Mutational analysis of a nanobody designed against a THAP-type domain

The target was a THAP-type domain-containing protein from the TACK group of archaea, possibly a single domain of the full protein. Its binding site lay mainly on a helical stretch rich in aromatic and basic side chains.

Target sequence: MGKISKGVTCSIKDCNEQAVRSISREEFEKSKSGLALKEDVKGRVYLCKKHYNEYKKAYRKNVWSLERFSR

Starting nanobody: QVQLVESGGGLVQPGGSLRLSCAASGIGIIDDSLGWYRQAPGKQRELVARSYDEGRLVYADSVKGRFTISRDNDKSTVYLQMNSLKPEDTAVYYCNIIYIDDDDGAGRSSWGQGTQVTVSS

Co-folded model of the target and the binder:
Amino acid sequence: MGKISKGVTCSIKDCNEQAVRSISREEFEKSKSGLALKEDVKGRVYLCKKHYNEYKKAYRKNVWSLERFSR
Amino acid sequence: QVQLVESGGGLVQPGGSLRLSCAASGIGIIDDSLGWYRQAPGKQRELVARSYDEGRLVYADSVKGRFTISRDNDKSTVYLQMNSLKPEDTAVYYCNIIYIDDDDGAGRSSWGQGTQVTVSS
């Protein structure tokens, strides 16, 4: 799990790198990374190594920073 | 799978100190957010202290100045130093981790089993 079929390219606009991870579009959008998706992207987002690392950094900054005290 | 084991709880007199430890297995913790929560009988679980991956620390107002969270990334362990303990600190203390699962990119959370802290004369 986690490996992507050969030939699947990154879902980020103007990126043609090999995807190394797939994530749900819902999880991707939660991260608020600011990365634009290609127009044909549906429920799965495929990310190259660079963009997956950017996604994770944004997720940590934006999702974890909203964690609420006393819940 | 990530597993957390708390230790260091016990019975202590008011004004005393305890140091809680939470050892994580199955993951390194350097890029993760870890924290301590507590739950007294009949009350909701509440945040006590949290250490974020970028180094930011958050404390509940009721424990500021008395409790200190720290981590040792090499040992995959987070600590809670509790000083000047009061009876209202009596609770089960739980360790929590939030991490990104590299298998599917999802944010996930795991909890320890808890360790009892009782502050009583």
């Amino acid at each position: 799990m986690g490996k992507i079929s050969k030939g699947v390219t990154c879902s980020i606009k103007d990126c043609n790198e090999q995807a190394v991870r797939s994530i749900s579009r819902e999880e991707f959008e939660k991260s608020k990374s600011g990365l634009a998706l290609k127009e044909d992207v549906k429920g799965r987002v495929y990310l190259c190594k660079k963009h997956y690392n950017e996604y994770k950094k944004a997720y940590r900054k934006n999702v974890w920073s909203l964690e609420r005290f006393s819940r | 799978q990530v597993q957390l084991v708390e230790s260091g709880g016990g019975l202590v007199q008011p004004g005393g100190s305890l140091r809680l430890s939470c050892a994580a297995s199955g993951i390194g913790i350097i890029d993760d957010s870890l924290g301590w929560y507590r739950q007294a009988p009949g009350k909701q679980r509440e945040l006590v202290a949290r250490s974020y991956d970028e180094g930011r620390l958050v404390y509940a107002d009721s424990v500021k100045g008395r409790f200190t969270i720290s981590r040792d990334n090499d040992k995959s362990t987070v600590y809670l130093q509790m000083n000047s303990l009061k009876p209202e600190d009596t609770a089960v203390y739980y360790c929590n981790i939030i991490y990104i699962d590299d298998d599917d990119g999802a944010g996930r959370s795991s909890w320890g089993q808890g360790t009892q802290v009782t502050v009583s004369s």

Residues were numbered sequentially along each chain, not by an antibody scheme. All structures and binding outcomes were computed, not measured.

In the starting model, all three of the binder's CDR loops met the target, with CDR3 lying across target Lys56, Tyr59 and Trp64. Each candidate was built from and compared with the template, the best design up to that point.

The first candidate carried D101E, at a CDR3 aspartate that grazed target Tyr52. According to the prediction, it was worse at holding the target and was dropped. No reliable complex emerged, and the faint original contact did not explain why.

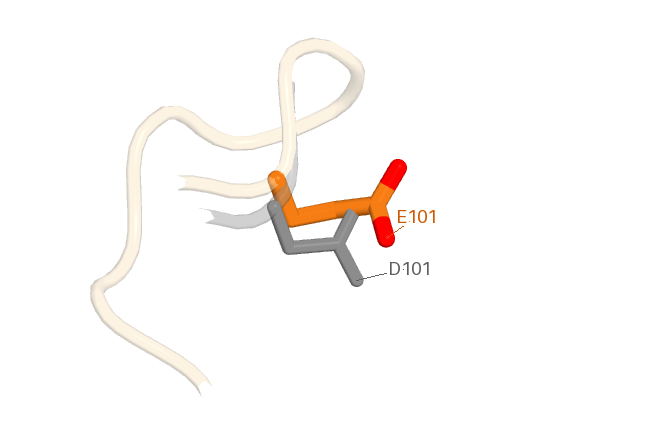
D101E, with no target residue near enough to draw; close-ups show old side chains in gray, new ones in orange and target residues in blue. Each close-up shows one of several predicted models, with close polar atoms joined by dashes; a bond that most other predictions lack is treated as absent in the text.

The next candidate combined D53Y, L57Y and I98V. Binder Asp53 had rested against target Arg60 and Ile98 against target Trp64, while Leu57 had no stable partner. Predicted affinity increased, and this became the template. The contacts were unchanged. A tyrosine ring may suit the flat face of an arginine, but no single mutation could be credited.

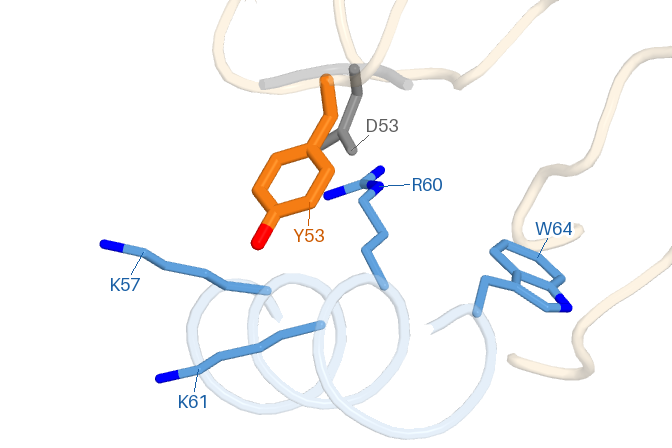
D53Y with target Lys57, Arg60, Lys61 and Trp64.

I100F replaced a CDR3 isoleucine lying against target Lys56, Tyr59, Arg60 and Trp64. Its computed effect was to raise affinity, and it was kept. The phenylalanine also reached target Tyr55, and binder Asp32 gained a salt bridge to target Arg60, although binder Asp31 and Asp102 lost polar contacts. The ring probably better filled a pocket lined by aromatic faces and the hydrocarbon stems of basic residues.

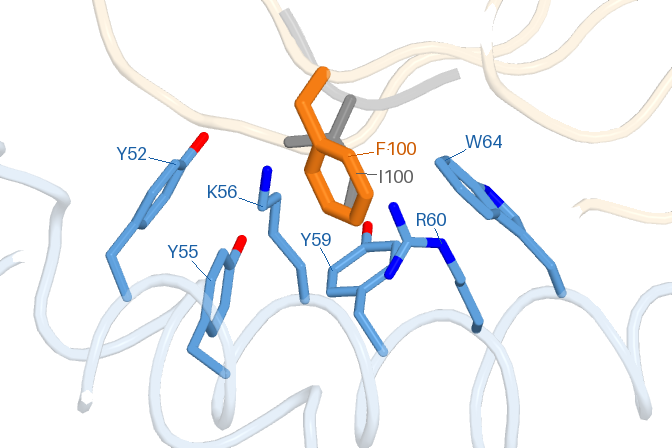
I100F with target Tyr55, Lys56, Tyr59, Arg60 and Trp64.

F100V put valine in that same pocket. It was predicted to be strongly unfavorable and was discarded. The model could not place the binder with confidence, perhaps because valine was too short to span the pocket.

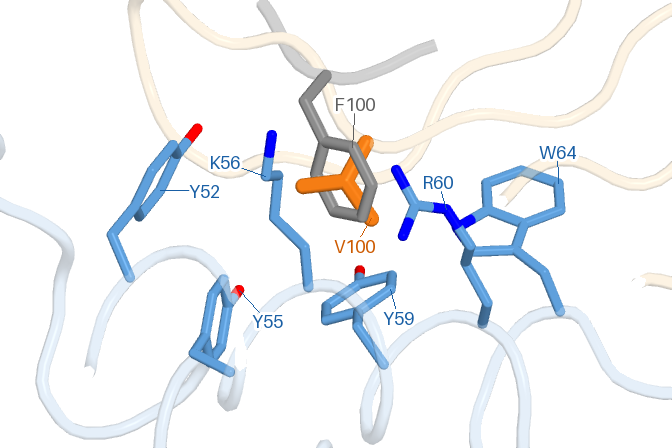
F100V with target Tyr55, Lys56, Tyr59, Arg60 and Trp64.

D104M changed a CDR3 aspartate that only brushed target Ser22 and Ile23. For this variant, predicted affinity fell sharply, and the template stood. No dependable binding mode was found. The aspartate may have mattered through loop shape or its charge near a basic target.

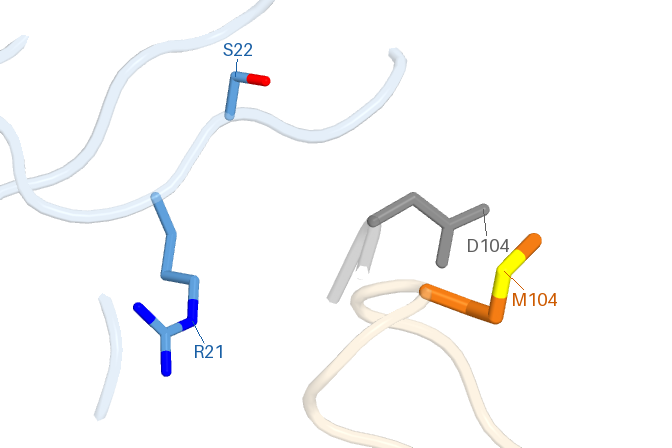
D104M with target Arg21 and Ser22.

V98F and G107W were introduced together in CDR3. Val98 had contacted target Trp64 and Phe69, while Gly107 had skimmed target Glu27, Tyr55, Tyr59 and Trp64. The pair made the binder much worse at holding the target in the prediction and was rejected. The complex became uncertain, possibly because one or both rings crowded Trp64.

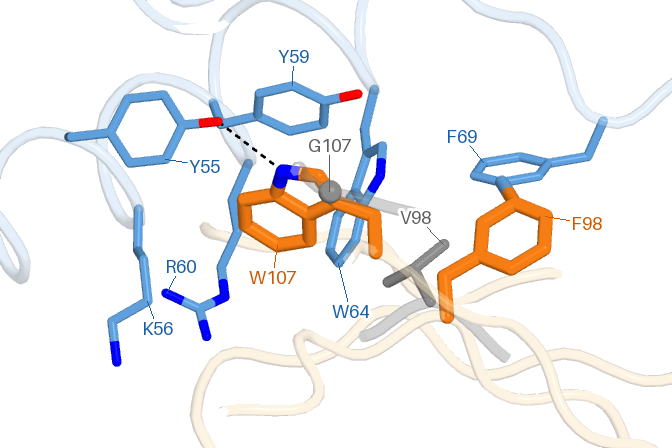
G107W and V98F with target Tyr59, Trp64 and Phe69.

G107A added only a methyl group at the same lightly touching glycine. Modelled affinity increased relative to the template, and the mutation was carried forward. Ala107 settled against target Tyr59 and Trp64, apparently filling a small gap. Elsewhere, the binder gained contacts with target Ser65 and Ser70 and lost others with Glu27 and Tyr55.

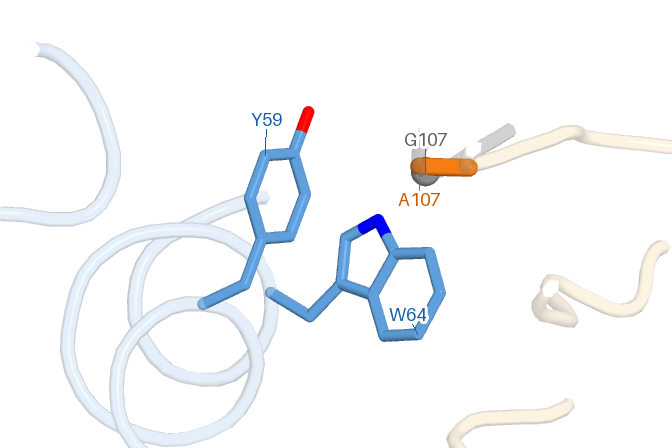
G107A with target Tyr59 and Trp64.

V58F and D104N altered a CDR2 valine with no consistent partner and the CDR3 aspartate bordering target Arg21 and Ser22. Together they lowered computed affinity markedly and were not adopted. Phe58 reached target Arg68, Asn104 stayed peripheral, and binder Asp32 lost its salt bridge. The D104M result cast suspicion on losing Asp104, though this pair did not isolate it.

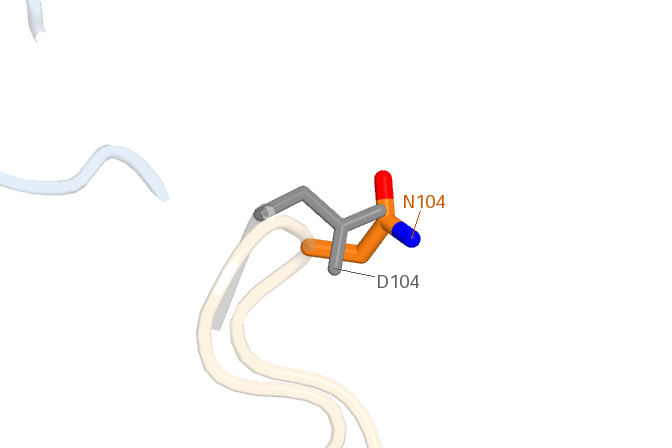
D104N, with no target residue near enough to draw.

D32N was then paired with R108E. In CDR1, Asp32 had touched target Trp64 and formed the salt bridge with target Arg60, while Arg108 in CDR3 had grazed Trp64. The combination was predicted to be highly unfavorable and was set aside. It gave no trustworthy complex, and either charge change could have been responsible.

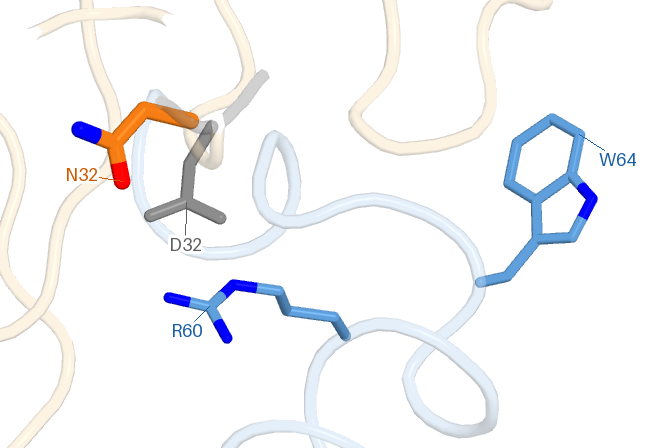
D32N with target Arg60 and Trp64.

Y52G and V58F both lay in CDR2. Binder Tyr52 had contacted target Trp64 and Ser65 and hydrogen-bonded to the backbone of target Glu67, whereas Val58 had no lasting contact. For this variant, predicted affinity rose, making it the template. The binder shifted, bringing its Phe58 and framework Leu47 against target Ser70 and its Arg50 against target Leu66. Removing the tyrosine may have allowed a better fit, but the two mutations' contributions were not separated.

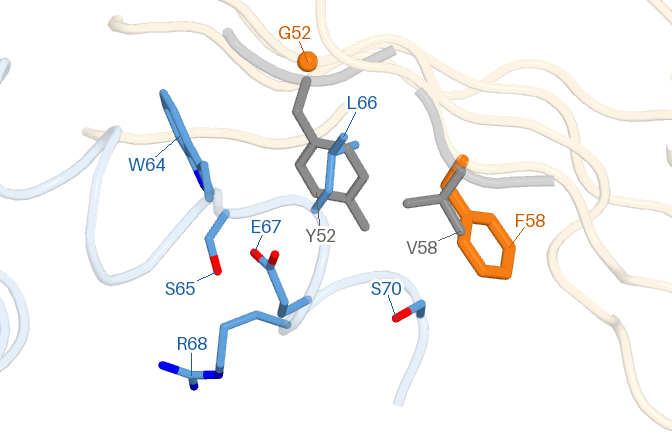
Y52G and V58F with target Trp64, Ser65, Leu66, Glu67 and Ser70.

D32N was next made alone, with Asp32 still engaging target Arg60 and Trp64. According to the prediction, it made the binder better at holding the target, and it was retained. Asn32 had no persistent contact, but binder Tyr53 gained one with Trp64. The salt bridge was evidently dispensable here. This pointed to R108E in the earlier pair, although the template had since changed.

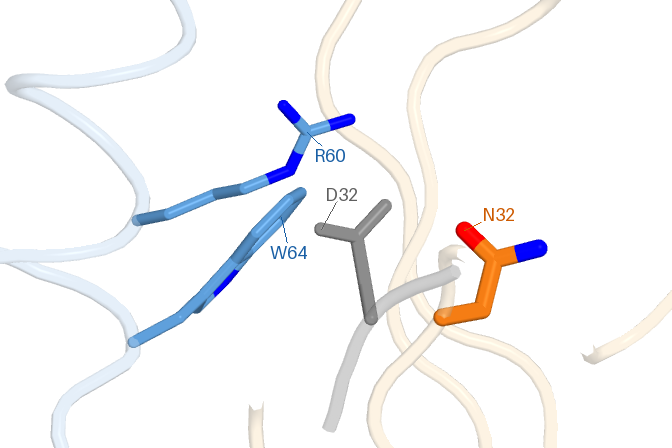
D32N with target Arg60 and Trp64.

F100D replaced the ring lying against target Lys56, Tyr59, Arg60 and Trp64. Expected affinity decreased steeply, and the template was unchanged. No convincing complex formed. Despite the basic neighbors, this pocket seemed to need nonpolar bulk more than an opposite charge.

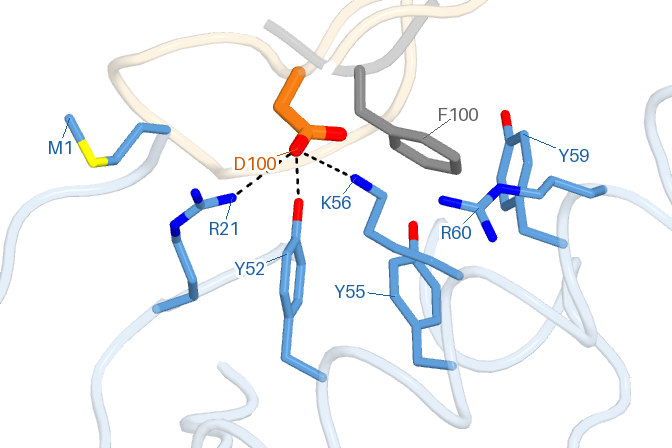
F100D with target Tyr55, Lys56, Tyr59 and Arg60.

Another candidate combined R56N, V98R and F100I. Binder Arg56 had touched target Leu66, Val98 had touched target Trp64 and Phe69, and Phe100 had occupied its pocket. The computed effect was a large drop in affinity, so none was kept. The binder moved, and although Arg98 hydrogen-bonded to the backbone of target Glu67, packing was lost at target Leu66, Phe69 and Ser70. That loss plausibly outweighed the new polar contacts.

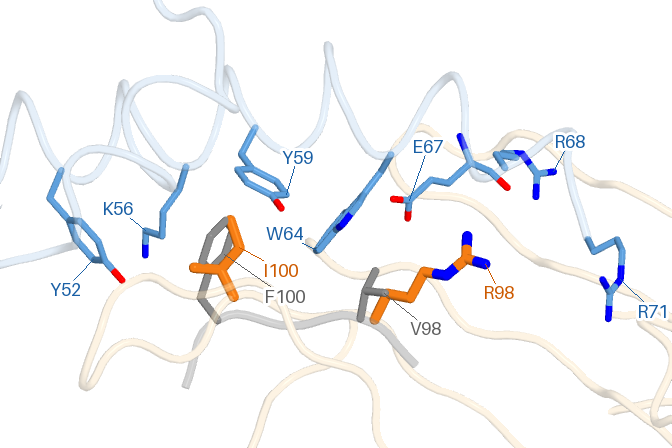
F100I and V98R with target Lys56, Tyr59, Trp64 and Glu67.

F100Y added a hydroxyl to the ring seated among target Lys56, Tyr59, Arg60 and Trp64. It was modelled as very unfavorable and was rejected. The binder's placement became unreliable, suggesting that the pocket lacked room or a hydrogen-bond partner for the hydroxyl.

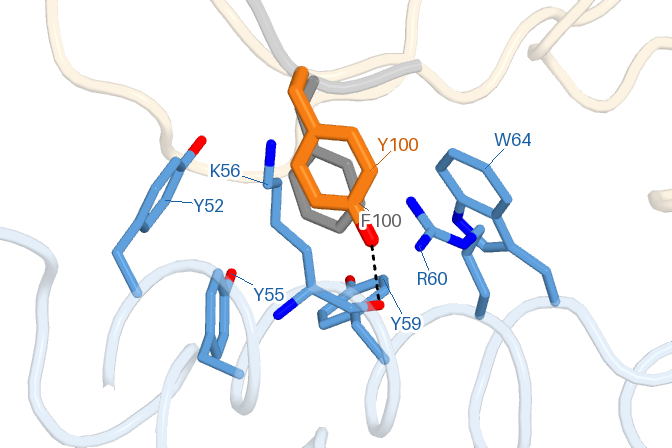
F100Y with target Tyr52, Tyr55, Lys56, Tyr59, Arg60 and Trp64.

D103E lengthened a CDR3 residue whose backbone hydrogen-bonded to that of target Gly2. Predicted affinity stayed about level, and the template was retained. Glu103 lost that bond and only brushed target Arg21, so the bond probably contributed little.

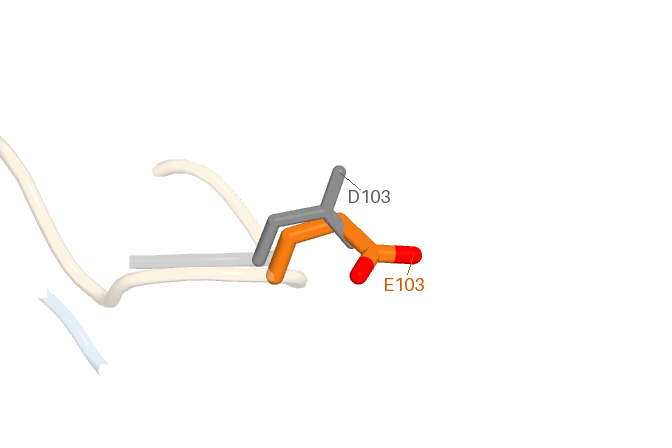
D103E, with no target residue near enough to draw.

D104R reversed the charge at the edge of target Arg21 and Ser22. The prediction showed a binder far worse at holding the target, and it was dropped. No credible complex was obtained. Every candidate lacking Asp104 had fared badly, consistent with a role for its charge or in shaping the loop.

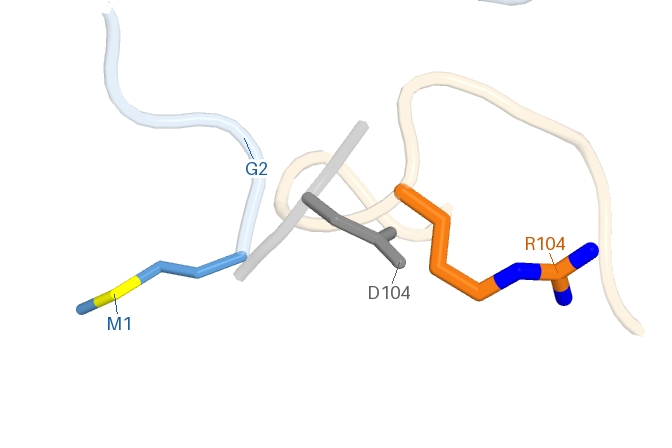
D104R with target Met1 and Gly2.

G105L replaced a CDR3 glycine whose backbone hydrogen-bonded to target Tyr52. Computed affinity decreased greatly, and the mutation was not kept. The model found no settled arrangement, perhaps because the loop needed glycine's flexibility or had no space for leucine.

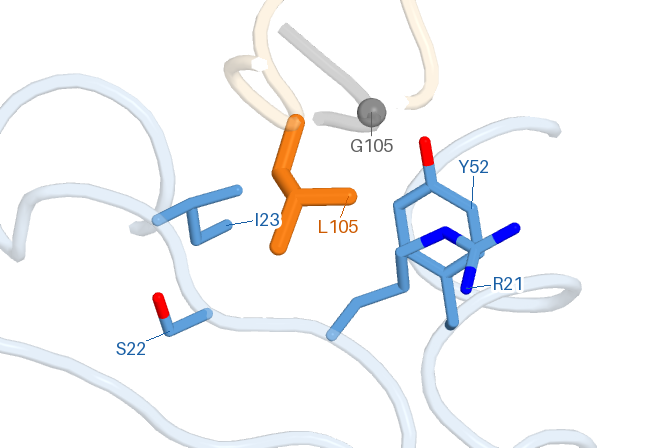
G105L with target Arg21, Ser22, Ile23 and Tyr52.

F100I, made alone, exchanged the ring contacting target Lys56, Tyr59, Arg60 and Trp64 for the original isoleucine. It lowered predicted affinity substantially, and the template stood. Ile100 missed Arg60, and binder Tyr53 and Ala107 lost contact with Trp64. Binder Asp31 and Asp102 regained their polar contacts, which apparently could not compensate for the poorer packing.

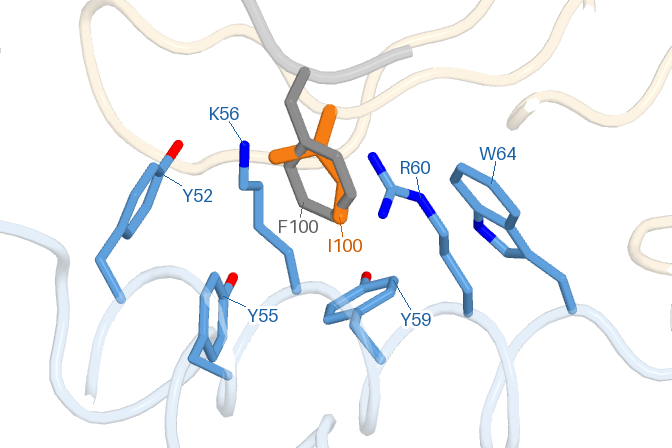
F100I with target Lys56, Tyr59, Arg60 and Trp64.

The best design overall carried D32N, Y52G, D53Y, L57Y, V58F, I98V, I100F and G107A. It was predicted to bind far better than the starting nanobody, with a confidently modelled interface.

Final sequence: QVQLVESGGGLVQPGGSLRLSCAASGIGIIDNSLGWYRQAPGKQRELVARSGYEGRYFYADSVKGRFTISRDNDKSTVYLQMNSLKPEDTAVYYCNIVYFDDDDGAARSSWGQGTQVTVSS

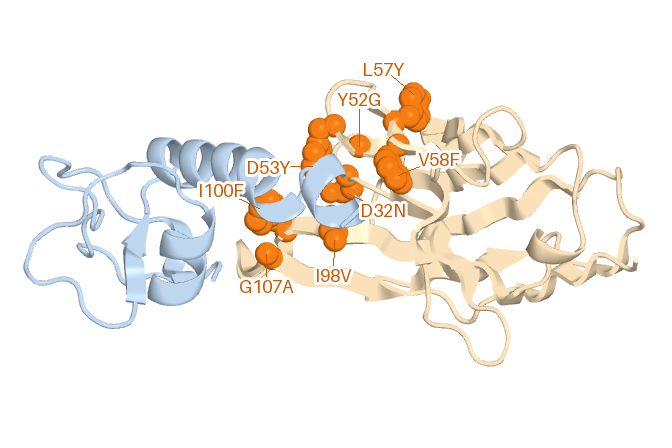
The final complex, with the target in pale blue, the binder in pale orange and side chains differing from the start as orange spheres.

The predictions favored close nonpolar packing around target Trp64. Binder position 100 preferred phenylalanine, set against target Lys56, Tyr59, Arg60 and Trp64, to smaller, charged or hydroxylated residues. Beside it, alanine suited position 107, while Val98 and Tyr53 completed the packing. Binder Leu47, Arg50, Arg56 and Phe58 covered a second patch at target Leu66, Phe69 and Ser70, in an orientation that arose with Gly52 and Phe58 together. Neutral asparagine was preferred to aspartate at position 32.

The models also favored preserving Asp101, Asp104 and Gly105 at the CDR3 tip, where the loop's backbone hydrogen-bonded to target Gly2, Arg21 and Tyr52, although position 103 tolerated glutamate. They argued against trading packing for salt bridges and, on the evidence of combined mutations only, against bulky residues at positions 98 and 107 or an acid at 108.